A glutamate flanked by another glutamate, a phenylalanine and a methionine marks this site on ER membrane protein complex subunit 2 from Mortierellaceae. Facing it is a helical minibinder of 63 residues. All the structures and binding outcomes here are computed, and none has been measured.

Target sequence: MGLPSEAISALVKYLDINYTDFEGWLQLADLYLDELTYAQAAFCMEEVLMLQPQNHIFHLKYAEILYTQDNFQLALKQFCRVVELCRDHVRGLYGIKMCASRLLKAAPSKDAAAATSHEDLEAMDLLATERLIALYGAPGAAAESSKVAATKWIEIQ

Starting binder sequence: SDPVLEAMLEEVEEKGTPQAVGRFRMYVSRYNELDPDDPMDREEQEMVFAKAERLLAGVRAAQ

Structure prediction before any mutation:
């Protein structure tokens, strides 16, 4: 049983040489998450995505880390990427709604050129809602009671 | 084929460790794979460029 700092140090040294080993970067990201060092975990996921740019699972992990850092603009972009790569990805769709909600409640950004407009946020939220309702209404999706509860939650978001 | 990024690569190749050079080349490759006319790809290009700038700064600081 090694100390977390020793495991992190060893893996950092390994990745300095073996920087194309995306599984190593994933392991390092998890070690940083266990230590609640989200900026370092985000850095690791960026390296993973440079190596595996078409994998929606890694975009999802990155988006969730960014959300935890309150970086809702970047998290939104990454959740959108998840859904672009996997059209009806439920966690991706919920992520879009969560980010849009946080951004709509925030004060207007001074960096207007980079910011997503209020109208675009509302459109993204509506689109995600419509897709989630369609998924929970599809035959063979979830138990009937789960469908009713999920639909109600989606409609009030 | 960004001339600023290529100039940065030349400096990293001159001053950096083999590992720094390899990582910088990976960033350049990713940057060049993205379509600057696609807004999502353009956003990713900006993030990749920022990572490249940080790597070069580290190479310079090691001097």

That central glutamate is the target's Glu47. The starting binder, which is the first running best, reaches it from its second and third helices.

What happens on changing the binder's arginine 23 to glutamine? The substitution is predicted to impair binding severely. Arg23 lies in the second helix, resting against the target's Tyr19 and Trp25 and forming a salt bridge with Glu47. Glutamine is shorter and neutral, so it cannot keep the charge pairing, which may explain why the variant has no reliable placement.

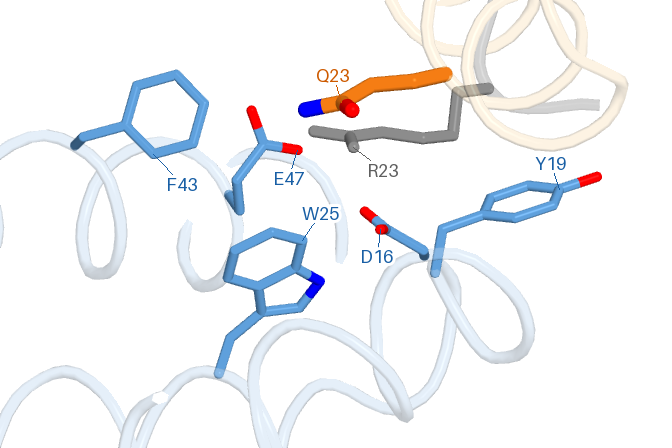
Arginine 23 to glutamine near the target's Tyr19, Trp25 and Glu47, with the old side chain gray, the new one orange and target residues blue. Each close-up shows one of several predicted models, with close polar atoms joined by dashes; the text goes by what most predictions agree on, which may be fewer bonds.

How does the binder fare with arginine 23 to leucine and arginine 30 to lysine? Together they are predicted to impair binding greatly, and the pose becomes uncertain. Leucine could suit aromatic neighbors but offers Glu47 no charge. Lysine keeps the charge of Arg30, which lies further along the helix against the target's Pro53, but alters its shape. Either change could be responsible.

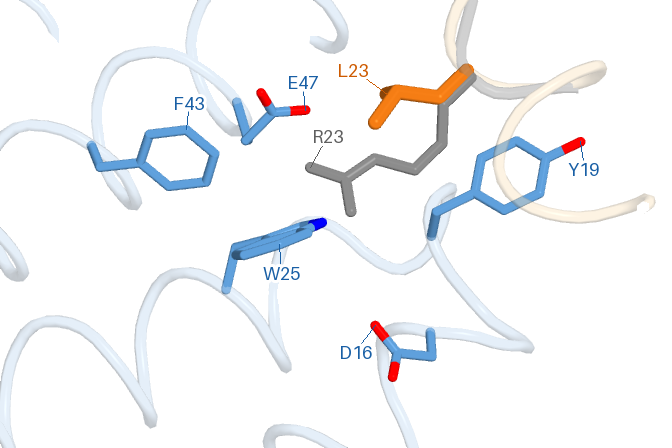
Arginine 23 to leucine, laid onto the earlier pose, beside the target's Tyr19, Trp25 and Glu47.

What about arginine 30 to valine with lysine 51 to methionine? This pair is also expected to impair binding heavily. Lys51, in the third helix, lies along the target's Met50 and forms salt bridges with Glu46 and Glu47. Methionine resembles its greasy stem without the charged tip, while valine may be too short to reach Pro53. No dependable complex emerges, and the effects cannot be separated.

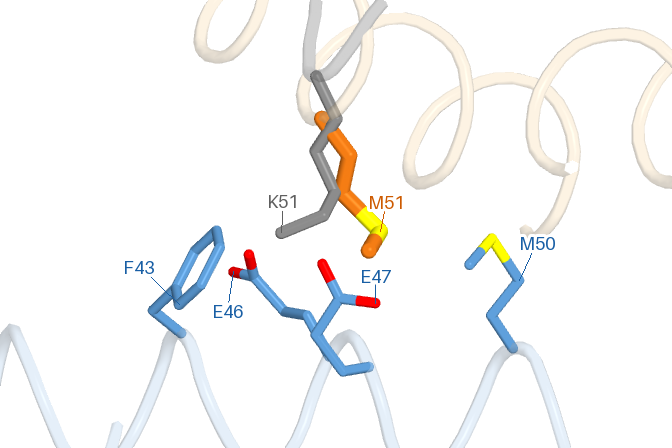
Lysine 51 to methionine, with the target's Phe43, Glu46, Glu47 and Met50.

Does valine 48 to isoleucine make a difference? Predicted binding is essentially unchanged. Val48, in the third helix, sits against the target's Met50, and isoleucine does the same. Both are branched and nonpolar, and the extra carbon apparently adds little. The running best keeps valine.

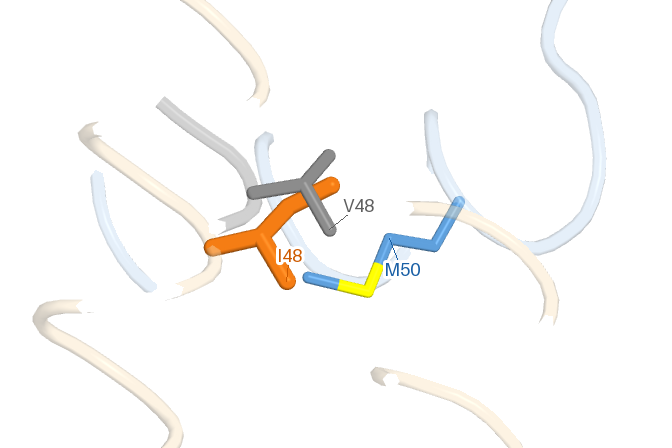
Valine 48 to isoleucine beside the target's Met50.

What follows from arginine 23 to valine plus arginine 30 to serine? The prediction is that they impair binding sharply. Two long, positive side chains become short and neutral, probably giving up the reach to Tyr19, Trp25 and Pro53 along with the salt bridge to Glu47. The variant cannot be positioned with confidence.

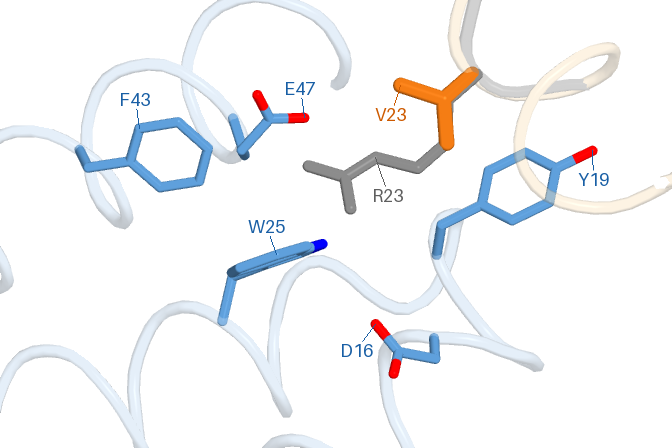
Arginine 23 to valine, overlaid on the earlier pose, near the target's Tyr19, Trp25 and Glu47.

What does arginine 30 to glutamine do by itself? It is predicted to impair binding by a wide margin, leaving the docking unresolved. This trial shows that position 30 matters in its own right. Arginine's length or charge may be useful here, but its modest contact with Pro53 does not explain so large a loss.

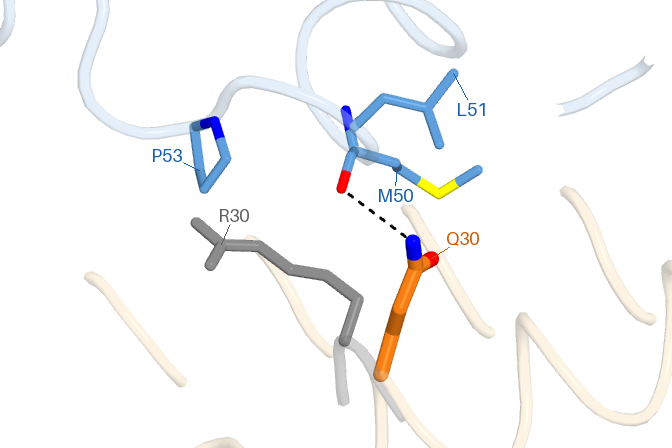
Arginine 30 to glutamine, with the target's Met50, Leu51 and Pro53.

How does the target respond to glutamine 19 to arginine? The change is predicted to impair binding, though less drastically. The binder's Gln19, early in the second helix, only grazes the target's Asp16, Ile17 and Tyr19. Arginine might be expected to pair with Asp16, but no trustworthy pose supports that. Its bulk may be awkward here.

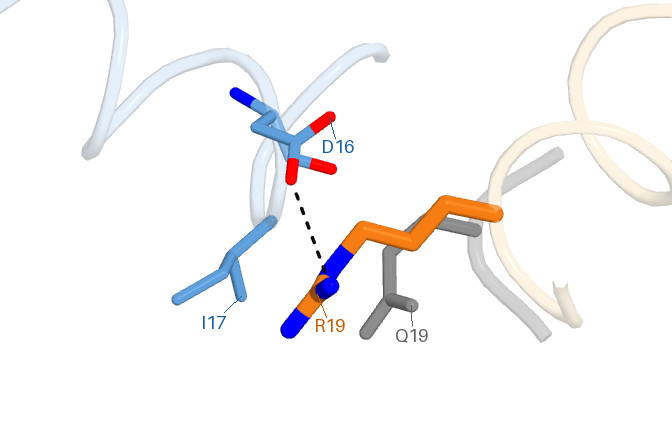
Glutamine 19 to arginine near the target's Asp16 and Ile17.

What is the effect of lysine 51 to tyrosine? On its own, it is predicted to impair binding strongly. A rigid, neutral ring replaces the flexible chain that brought a positive charge to Glu46 and Glu47, and the binder finds no settled position. Lost salt bridges are a likely cause, perhaps compounded by crowding.

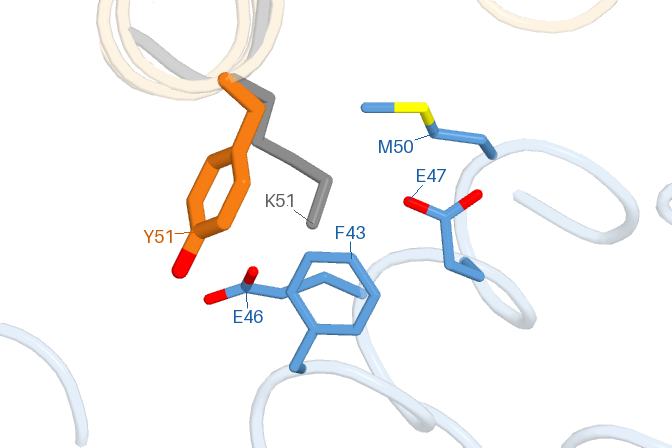
Lysine 51 to tyrosine, superimposed on the earlier pose, with the target's Phe43, Glu46, Glu47 and Met50.

What comes of tyrosine 27 to phenylalanine? This substitution is modelled to impair binding clearly. Tyr27, in the second helix, lies against the target's Glu47 and Met50 and forms a hydrogen bond with Glu47. Phenylalanine keeps the ring and lacks only the hydroxyl. Although the new pose is uncertain, the comparison suggests that the hydrogen bond is valuable.

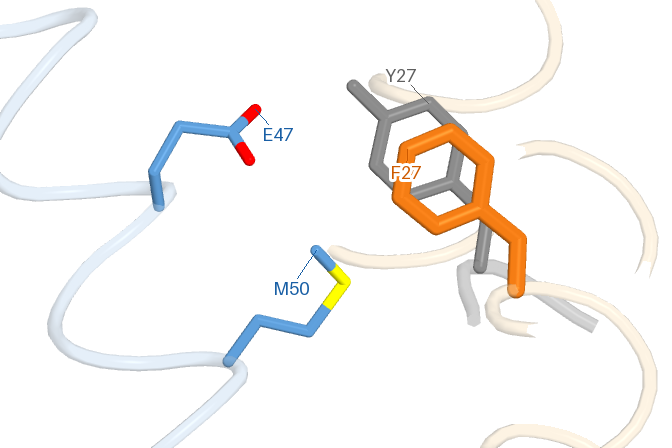
Tyrosine 27 to phenylalanine beside the target's Glu47 and Met50.

And glutamine 19 to serine? Binding is predicted to stay about level. Serine trades glutamine's glancing contacts for a hydrogen bond to the backbone of the target's Asp16. Such a bond at the edge of an interface competes with water and may earn little. Position 19 thus tolerates a small polar residue better than arginine, and glutamine stays.

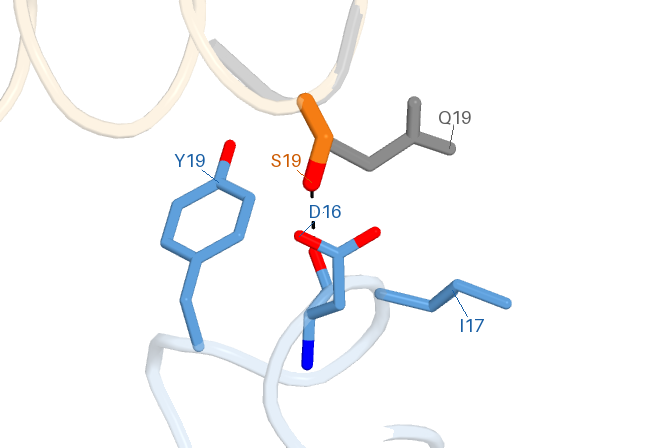
Glutamine 19 to serine, with the target's Asp16, Ile17 and Tyr19.

Where does valine 48 to tyrosine, combined with lysine 51 to methionine, leave the design? The combination is predicted to impair binding distinctly, with no clear docking arrangement. Tyrosine brings a large ring to a spot beside Met50 where valine and isoleucine both fit, and methionine removes the charge facing Glu46 and Glu47. The share of each is unknown.

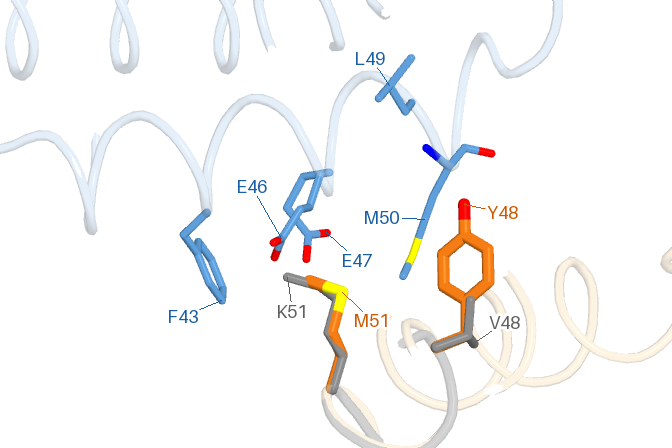
Valine 48 to tyrosine and lysine 51 to methionine, laid onto the earlier pose, near the target's Glu46, Glu47 and Met50.

How do glycine 22 to tyrosine and lysine 51 to histidine turn out? They are expected to impair binding severely. Gly22, in the second helix, just brushes the target's Tyr19, and there may be no room for a ring. Histidine is shorter than lysine and mostly neutral, making it a poor partner for the glutamates. With the pose in doubt, both explanations remain possible.

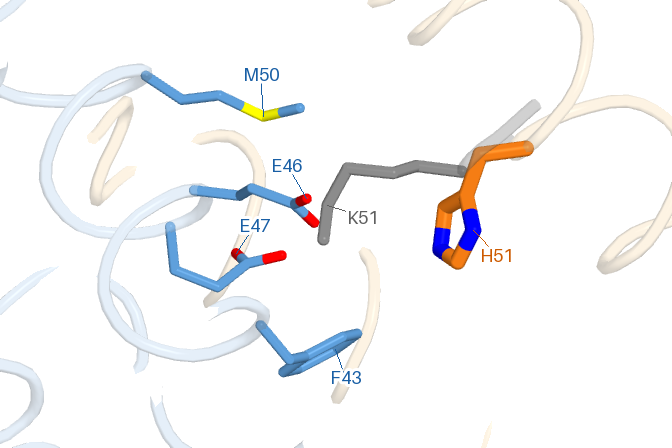
Lysine 51 to histidine, overlaid on the earlier pose, with the target's Phe43, Glu46, Glu47 and Met50.

What does arginine 54 to tyrosine bring? It is predicted to improve binding greatly. Arg54, about a turn beyond Lys51, makes only faint contact with the target's Glu46, whereas tyrosine settles against the target's Phe43. The gain plausibly comes from replacing an underused charge with a ring that covers nonpolar surface. This variant becomes the running best.

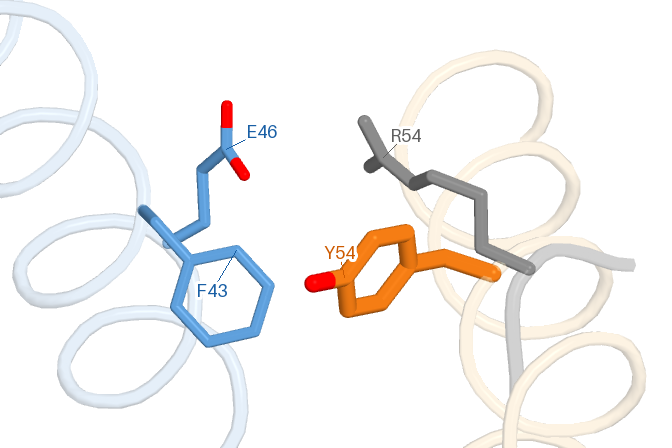
Arginine 54 to tyrosine beside the target's Phe43 and Glu46.

With Tyr54 in place, what does methionine 40 to alanine do? The model has it impairing binding heavily. In the running best, Met40, near the start of the third helix, leans on the target's Cys80 and Arg81. Alanine holds no lasting contact with the target, presumably because its methyl group cannot span the gap in this arrangement.

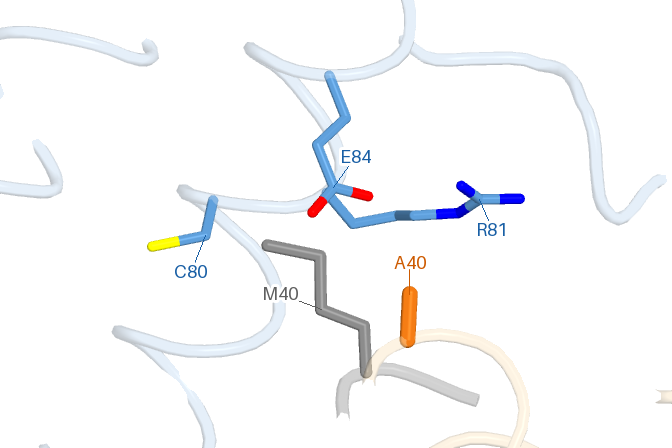
Methionine 40 to alanine, with the target's Cys80, Arg81 and Glu84.

What if methionine 40 to alanine is joined by methionine 47 to asparagine? Together they are predicted to improve binding greatly, and the binder shifts on the target. Ala40 now nestles against the target's Leu74 and Lys77. The binder's Met47 rested on Glu46, while Asn47 only skims the target's Glu46, Tyr62 and Leu74.

Elsewhere, the binder's Gln19 closes onto Ile17 and Tyr19, and its Met26 moves from Tyr19 to Met50. Arg30 leaves Pro53, and the binder's Glu43 stops packing against Lys77. Since Ala40 alone fares badly, asparagine makes the difference in this background, perhaps by allowing a new seating that suits a small residue at position 40. Asn47 is not tested alone. Both substitutions enter the running best.

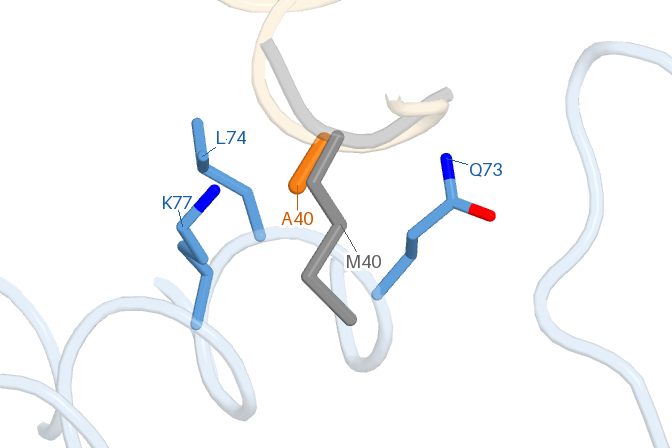
Methionine 40 to alanine, with the old binder laid onto the new pose, near the target's Gln73, Leu74 and Lys77.

In this arrangement, what results from arginine 23 to tyrosine and lysine 51 to glutamine? A large impairment of binding is predicted. Arg23 still contacts Tyr19, Trp25 and Glu47. Lys51 keeps its salt bridges, and also lies against the target's Phe43 and hydrogen-bonds to its backbone. Neither replacement is charged, so the joint loss of pairing with the glutamates probably explains why no convincing pose remains.

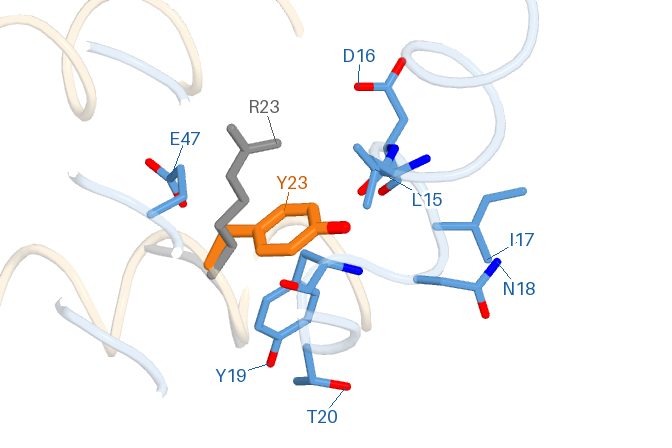
Arginine 23 to tyrosine, superimposed on the earlier pose, near the target's Asp16, Tyr19 and Glu47.

What happens with aspartate 38 to serine and arginine 42 to valine? These are predicted to impair binding substantially. Asp38, in the loop before the third helix, forms a salt bridge with the target's Lys77, while Arg42, within that helix, lightly touches the target's Asp111 and Ala114. Neither replacement keeps a steady contact. The binder's Glu44 picks up a salt bridge to Lys77, apparently without compensating. Losing Asp38 is the more obvious suspect, but it is not isolated.

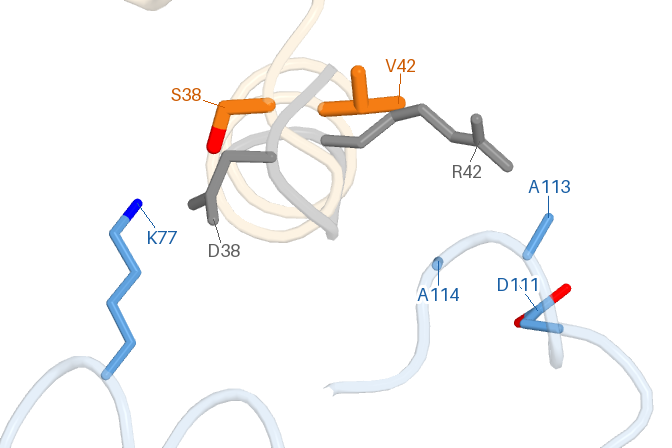
Aspartate 38 to serine and arginine 42 to valine, with the target's Lys77, Asp111 and Ala114.

The best design overall carries arginine 54 to tyrosine, methionine 40 to alanine and methionine 47 to asparagine. It is predicted to bind far better than the starting binder, and its interface is modelled with confidence.

Final binder sequence: SDPVLEAMLEEVEEKGTPQAVGRFRMYVSRYNELDPDDPADREEQENVFAKAEYLLAGVRAAQ

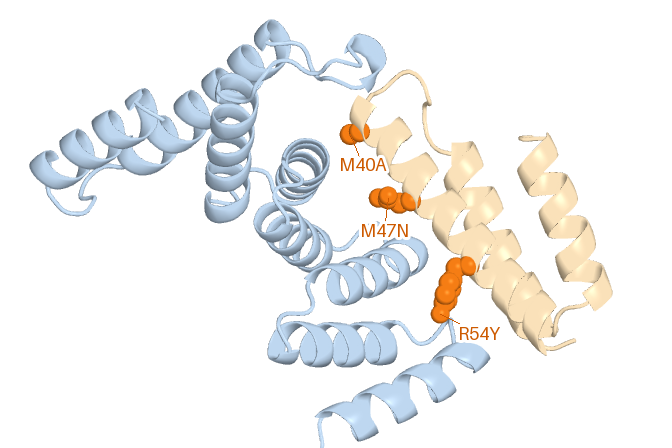
The whole final complex, with the target pale blue, the binder pale orange and the side chains that differ from the start as orange spheres.

For this target, the predictions favor long, positive side chains facing Glu46 and Glu47, supplied by the binder's Arg23 and Lys51, whose stems also cover nearby nonpolar surface. They favor Tyr27 with its hydroxyl directed at Glu47, and arginine at position 30. Met26, Tyr27, Arg30 and Lys51 together surround the target's Met50. Tyrosine is preferred to arginine at position 54, although its contact with Phe43 is not among the main ones after the pose shifts.

At the other end of the interface, the favored design offers the acidic Asp38 and Asp41 to the target's Lys77, sets Pro39 against Ala114 and Ala115, and uses its Glu43 to hydrogen-bond with Asn71. Alanine suits position 40, beside Leu74, when asparagine accompanies it at position 47. The predictions argue against neutral replacements at positions 23 and 51, phenylalanine at 27, glutamine at 30, arginine at 19, trimming Met40 by itself, and removing Asp38 and Arg42 together.